# Reading a nanobody interface on acyl carrier protein, one substitution at a time

The target is acyl carrier protein from Alphaproteobacteria; the sequence shown may be one domain of it.

Target sequence: MTTPLTDAETLRAWLKSYISAVLDLEADTVSTAVPFDSYGLDSVEAVIMAGVMEEEFSIRIDPTMVFEDPSIDGLVKALQGAGLVR

Starting nanobody, the first reference, with residues numbered straight along the chain: QVQLVESGGGLVQSGDSLRLSCTASGRTSNLLIMGWYRQAPGKRRELVADIAINGYTNYADSVKGRFTISRDNTKDTVYLQMNSLKPEDTAVYYCNAYDYRPSLQYWGKGTQVTVSS

Folding the sequences together gives this model.
């Protein structure tokens, strides 16, 4: 028996909320498709976010995933490919 | 606990090059990101460049094409090669390192770079 995986929609919503809170932006203005640096999330902040995400969803990731395709959509896709998100 | 020691700063002429080094010591096994920030008088500290343990790099627009960041993971050392220096590059340059597990950020004391015209 395996622990149920978080779905992509739930994860996108969480990432939008986290980023909007950290950067003091309106959550509905955070695009999932644009690079993190387009709205001012830098490399250290992105990796801190990854650590918070691990804790929130009880997963363990390679934190360098945030750099490979550095958008919300890119991160979700990478986590789906790793079998950590459905 | 990690300590960061910068070296390589100094006074140079416009167009010159400098190479900064920063060596991490102490418990350094998981320094995921190392990098350089700078702060000029009266300005906010800004990212110059950083580099992840797997080699991904990021540069501020103002330094792209002139500065190159690199790291030697066997020595826990990050380097910043600064070419074609301009007076606007004058600042204190701070080494920065980020440990992922646990989530900790470390700062050096800084090294002065002064570029005269």

Every structure and every outcome here is computed, not measured: a model predicts each interface and judges how well it should bind.

1. Position 103 of the binder lies in CDR3 and holds a small, polar serine. What happens if S103W puts a large aromatic ring there? The modelled interface deteriorates, so the reference stays as it was. S103 only grazes the target's I48, while W103 gains contact with the target's V47 and G51. Nearby, however, the binder's Y100 loses its contacts with A50 and E54 and its hydrogen bond to the backbone of G51. The likely reason is size: the new ring appears to disturb a neighbour that was doing more work.

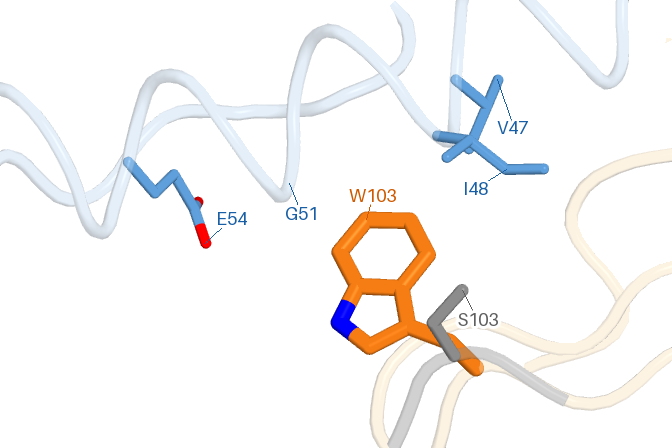
Close-up of S103W, with the old side chain in gray, the new one in orange and the target's V47, I48, G51 and E54 in blue. These views use one predicted model apiece and draw its polar contacts as dashes; the text follows the consensus of the predictions, so the two can differ.

2. In CDR2, the binder's N58 is polar. Does the shorter, still polar side chain of N58S serve better? It is predicted to strengthen binding, and S58 is carried into the reference. N58 makes only slight contact with the target's S43, whereas S58 forms a hydrogen bond with it. A compact hydroxyl probably suits this polar spot on the target better than the longer amide.

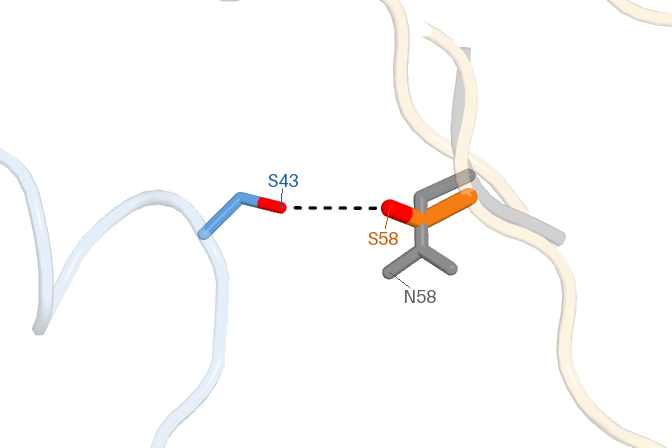
Close-up of N58S beside the target's S43.

3. With S58 now in place, how does S103W fare in CDR3? It ranks far worse, and the reference keeps S103. W103 again reaches the target's V47 and G51, where S103 merely brushed I48. This time the binder's Y100 loses contact with V47 and A50, and the binder's N54 loses T64. The bulk of the ring again seems to cost more than its own contacts return.

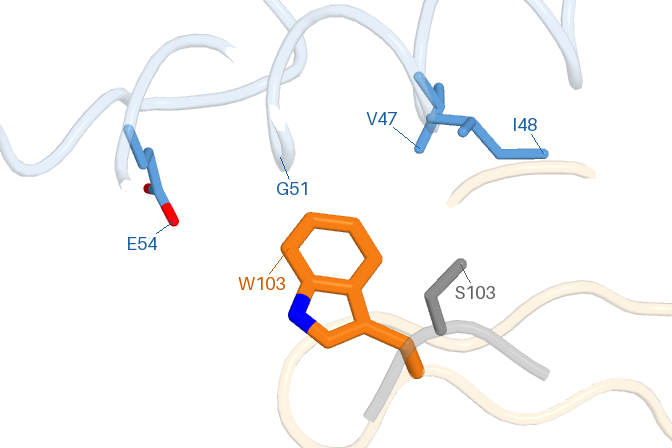
Close-up of S103W, made in the design carrying S58, with the target's V47, I48, G51 and E54.

4. The binder's I33, in CDR1, is a branched hydrophobic residue. Can I33V, which trims it slightly, do the same job? This substitution is expected to hurt, so I33 remains. The isoleucine touches the target's S43, V44, V47 and F67; the valine keeps all but V47. Elsewhere, the binder's Y100 loses A50 and E54 and R101 loses its hydrogen bond to the backbone of I61, while Y56 gains P70. The shorter side chain may simply fill the space less well.

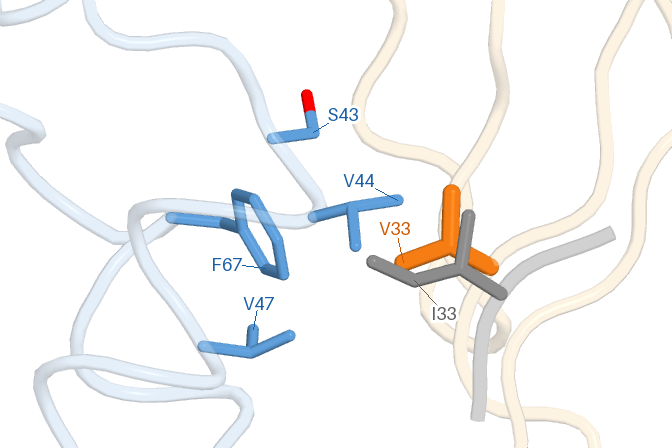
Close-up of I33V with the target's S43, V44, V47 and F67.

5. N54 sits in CDR2 and is modest in size. What if N54Y replaces it with a bulky aromatic? Binding is predicted to diminish greatly, and N54 stays in the reference. The asparagine rests against the target's T64. For the tyrosine variant the model cannot settle on a trustworthy arrangement, so there are no new contacts to compare. Tyrosine's size is a plausible cause, though not one the contacts can confirm.

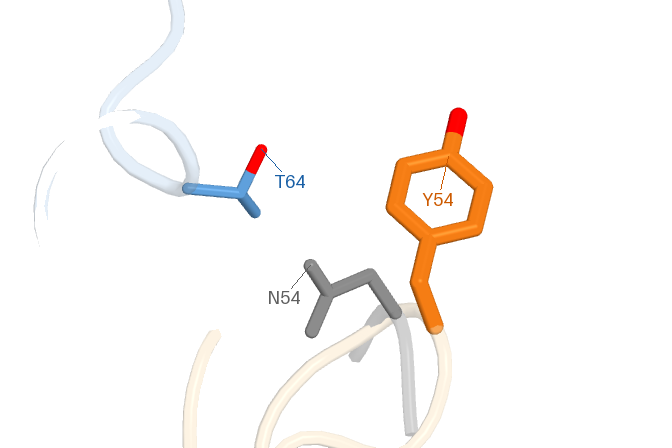
Close-up of N54Y, with the variant laid onto the earlier design's pose, near the target's T64.

6. Phenylalanine is aromatic like tryptophan, but smaller. Is S103F, in CDR3, a better fit? The modelled interface gets worse, and S103 is retained. F103 makes contact with the target's V47, in place of the serine's faint touch on I48. Meanwhile the binder's Y100 loses contact with A50 and G51, along with its hydrogen bond to the G51 backbone. A smaller ring still appears too large to sit here without disturbing Y100.

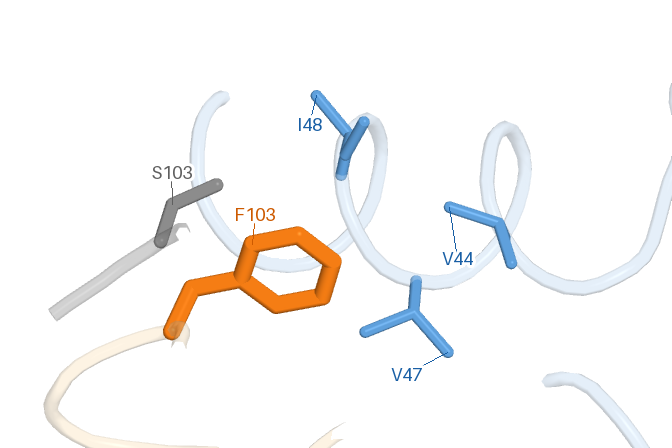
Close-up of S103F with the target's V44, V47 and I48.

7. The binder's D50, at the start of CDR2, carries a negative charge. How much does that side chain matter if D50G removes it? The variant ranks far worse, so D50 stays. This is instructive, because D50 has only a marginal contact with the target's S43, and G50 has no lasting one. The binder's L47 gains contact with D42 of the target, but Y98 loses V44 and Y100 loses its hydrogen bond to the G51 backbone. Losing the acidic group may matter indirectly; direct contacts alone do not account for so large a drop.

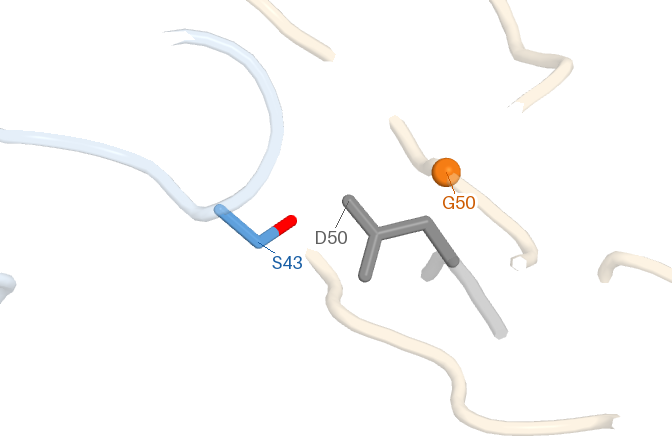
Close-up of D50G beside the target's S43.

8. Y100, in CDR3, combines an aromatic ring with a hydroxyl. Could the small, purely hydrophobic side chain of Y100V replace it? Binding is predicted to weaken severely, and the reference keeps the tyrosine. Y100 touches the target's V47, A50, G51, E54 and P63, and hydrogen-bonds to both E54 and the backbone of G51. With valine, the model finds no arrangement it can trust. Valine has neither the ring nor any side-chain group able to hydrogen-bond, which probably explains much of the loss.

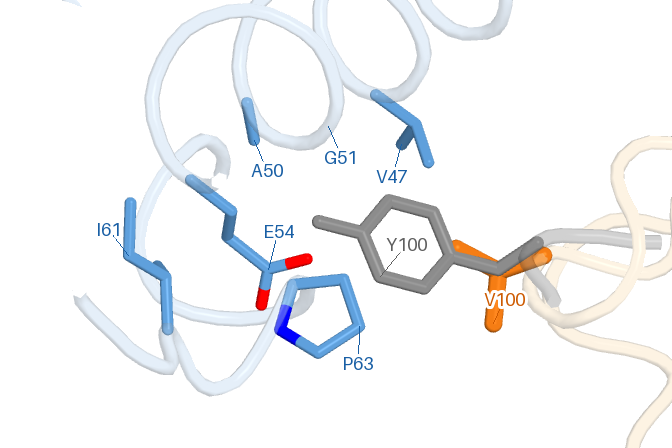
Close-up of Y100V with the target's V47, A50, G51, E54, I61 and P63.

9. If D50 cannot be emptied to glycine, would a small polar residue do? D50S tests this in CDR2. The modelled interface deteriorates sharply, and D50 is kept. On paper there are gains: S50 hydrogen-bonds to the target's S43, the binder's Y37 bonds to D42 and touches V44, and L47 also reaches V44. Against these, S58 loses its own hydrogen bond to S43, I33 loses S43, and A52 loses F67. Serine is polar but uncharged, so the missing negative charge is again a possible cause.

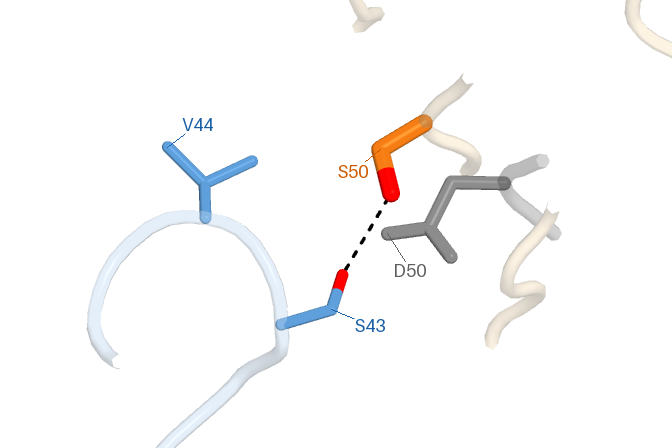
Close-up of D50S with the target's S43 and V44.

10. Y98 is another CDR3 tyrosine on the binder. What does Y98D do, exchanging a ring for a small charged group? It is expected to hurt badly, so Y98 remains. The tyrosine lies against the target's V44, V47 and I48; the aspartate keeps only a trace of contact with V47. The binder's Y100 also loses its hydrogen bond to the G51 backbone. A charged side chain is a poor match for three hydrophobic ones, which is the likeliest explanation.

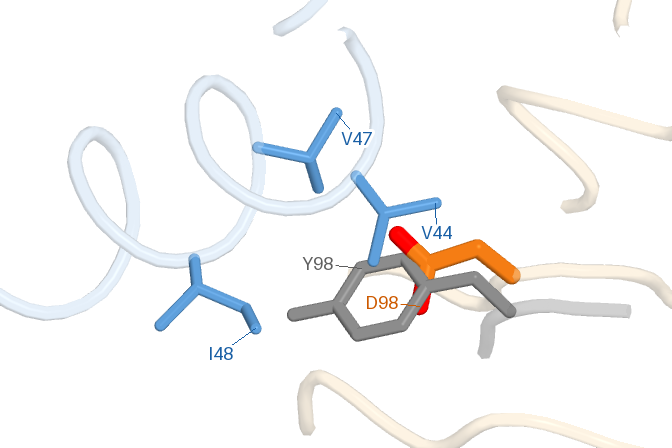
Close-up of Y98D with the target's V44, V47 and I48.

11. L32 is a hydrophobic residue in the binder's CDR1. Does L32V, shorter but equally greasy, change anything? The variant ranks better, and V32 joins S58 in the reference. Both leucine and valine touch the target's V47 and P63, so the list of contacts does not explain the gain. Perhaps the smaller side chain fits more comfortably, but that is only a guess.

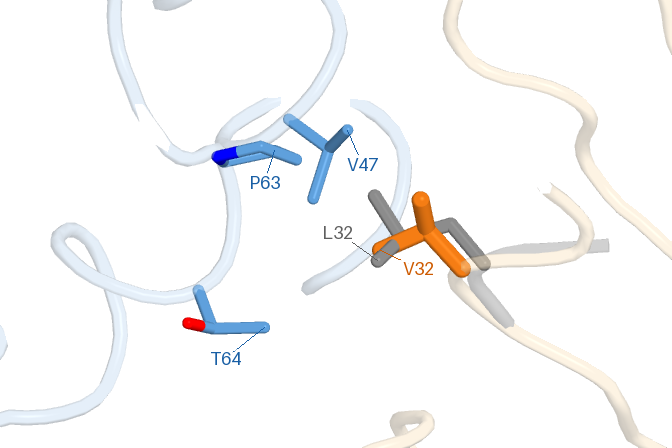
Close-up of L32V with the target's V47, P63 and T64.

12. Now that V32 has made CDR1 slightly smaller, is there room for S103W? The modelled interface deteriorates, and S103 stays. In this reference the serine has no lasting contact with the target, while the tryptophan reaches V47 and I48. No contacts are recorded as lost elsewhere, so the contacts leave the result unexplained.

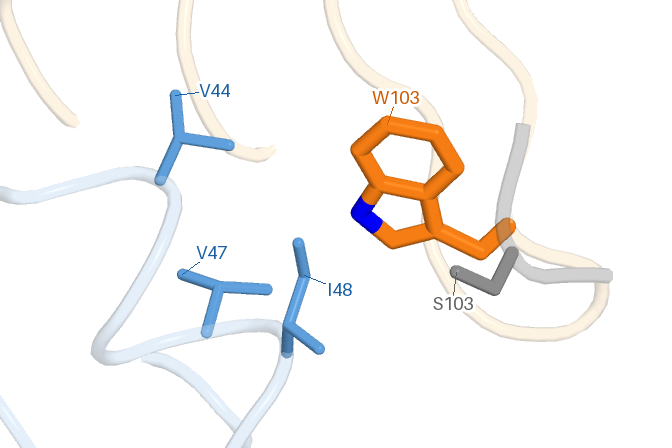
Close-up of S103W, made in the design carrying V32, with the target's V44, V47 and I48.

13. The same change of background invites another look at CDR1. What does I33V do beside V32? It makes essentially no difference to predicted binding, and the reference keeps I33. The isoleucine touches the target's V44, V47 and F67; the valine holds only V44. Both are hydrophobic, which may be why the swap is tolerated here despite the thinner contact.

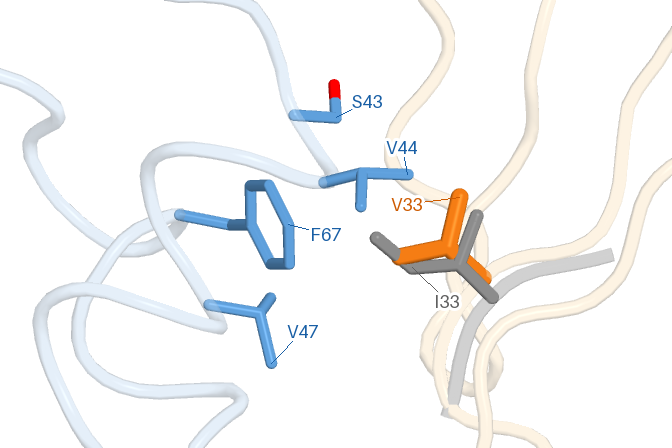
Close-up of I33V, made in the design carrying V32, with the target's S43, V44, V47 and F67.

14. D50L swaps the acid in CDR2 for a hydrophobic residue of similar reach. Is reach enough? Binding is predicted to fall dramatically, so D50 is retained. In this reference D50 hydrogen-bonds to the target's S43, something leucine's side chain cannot do. The model gives no dependable placement for the variant, so its contacts cannot be read. The loss of polarity and charge is the simplest inference.

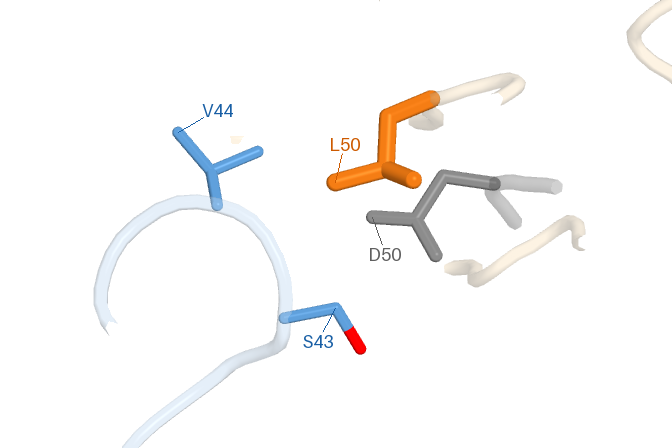
Close-up of D50L with the target's S43 and V44.

15. The binder's A52, in CDR2, is very small. Does A52V, with its larger hydrophobic side chain, help? The modelled interface improves, and V52 enters the reference alongside S58 and V32. Alanine and valine both touch the target's F67. Elsewhere the binder's V32 loses V47 and I33 loses F67, so counting contacts would not predict the gain. A fuller hydrophobic surface against F67 is a reasonable explanation.

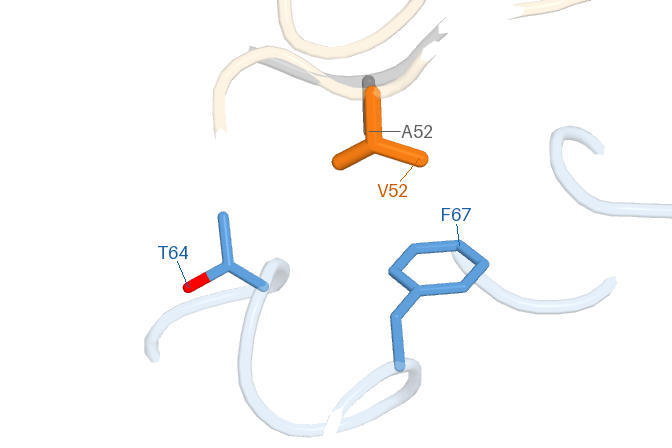
Close-up of A52V with the target's T64 and F67.

16. With V52 nearby, does I33V in CDR1 now matter? Predicted binding is about the same, and I33 stays. The isoleucine touches the target's S43, V44 and V47, the valine only V44. In partial exchange, the binder's V32 regains V47 and Y100 gains a hydrogen bond to the backbone of A50. These shifts may offset the smaller side chain.

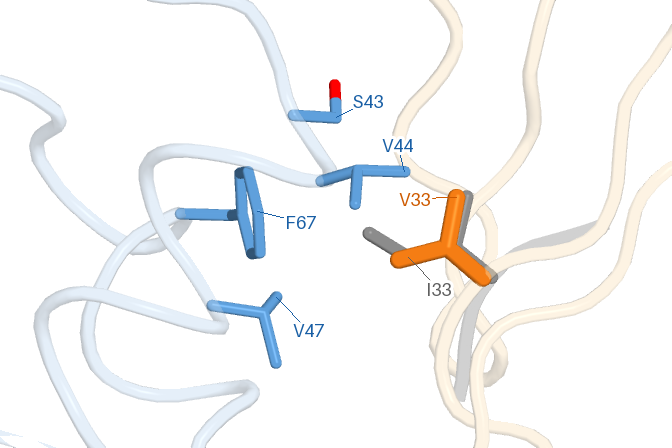
Close-up of I33V, made in the design carrying V52, with the target's S43, V44, V47 and F67.

17. Does V52 alter the verdict on S103W in CDR3? The substitution is predicted to weaken binding greatly, and the serine remains. W103 touches the target's V47 and G51, where S103 only skims I48, and the binder's V32 regains V47. No losses are recorded, so the contacts do not show why the variant does so poorly.

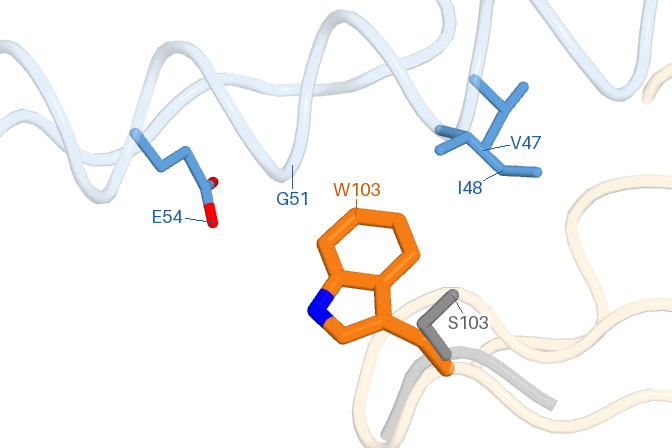
Close-up of S103W, made in the design carrying V52, with the target's V47, I48, G51 and E54.

18. N54 can also be made smaller. What does N54S do in CDR2? It ranks level with the reference, which keeps N54. Both side chains touch the target's T64. Each is small and polar, which probably explains why they are interchangeable in the model.

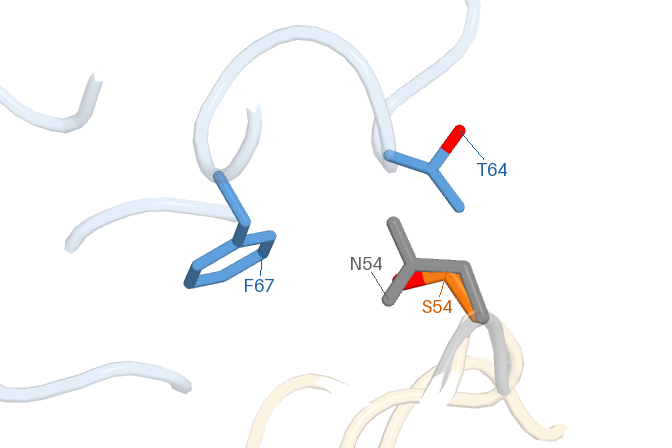
Close-up of N54S with the target's T64 and F67.

The best design overall is therefore the starting nanobody with N58S, L32V and A52V, and it is predicted to bind far better than the start.

Final sequence: QVQLVESGGGLVQSGDSLRLSCTASGRTSNLVIMGWYRQAPGKRRELVADIVINGYTSYADSVKGRFTISRDNTKDTVYLQMNSLKPEDTAVYYCNAYDYRPSLQYWGKGTQVTVSS

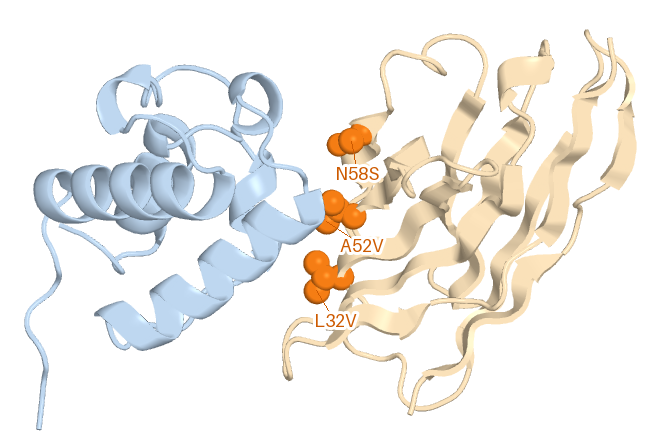
The whole final complex, with the target in pale blue, the binder in pale orange and the side chains that differ from the start as orange spheres.

What does this target want from a binder? The predictions favor aromatic residues in CDR3 at its centre. Y98 covers the target's hydrophobic V44, V47 and I48, where an acid fares very badly. Y100 adds hydrogen bonds to E54 and the G51 backbone, and valine is no substitute. R101 pairs its positive charge with E54, and Y56 touches F67 and P70; neither was varied, so keeping them is prudent rather than proven.

Around that core, size matters. Position 103 favors the small serine over tryptophan or phenylalanine, even though the rings gain contacts of their own. Position 54 accepts asparagine or serine but not tyrosine. Valine is favored over leucine at 32 and over alanine at 52, while 33 wants a hydrophobic residue: isoleucine is the safer choice, with valine costly in one background and neutral in two later ones.

Near the target's S43, serine is favored over asparagine at 58, and aspartate should stay at 50, where glycine, serine and leucine all do far worse for reasons the contacts only partly reveal. The broader lesson is that a new contact is not a gain in itself: the predictions favor substitutions that leave the CDR3 tyrosines undisturbed.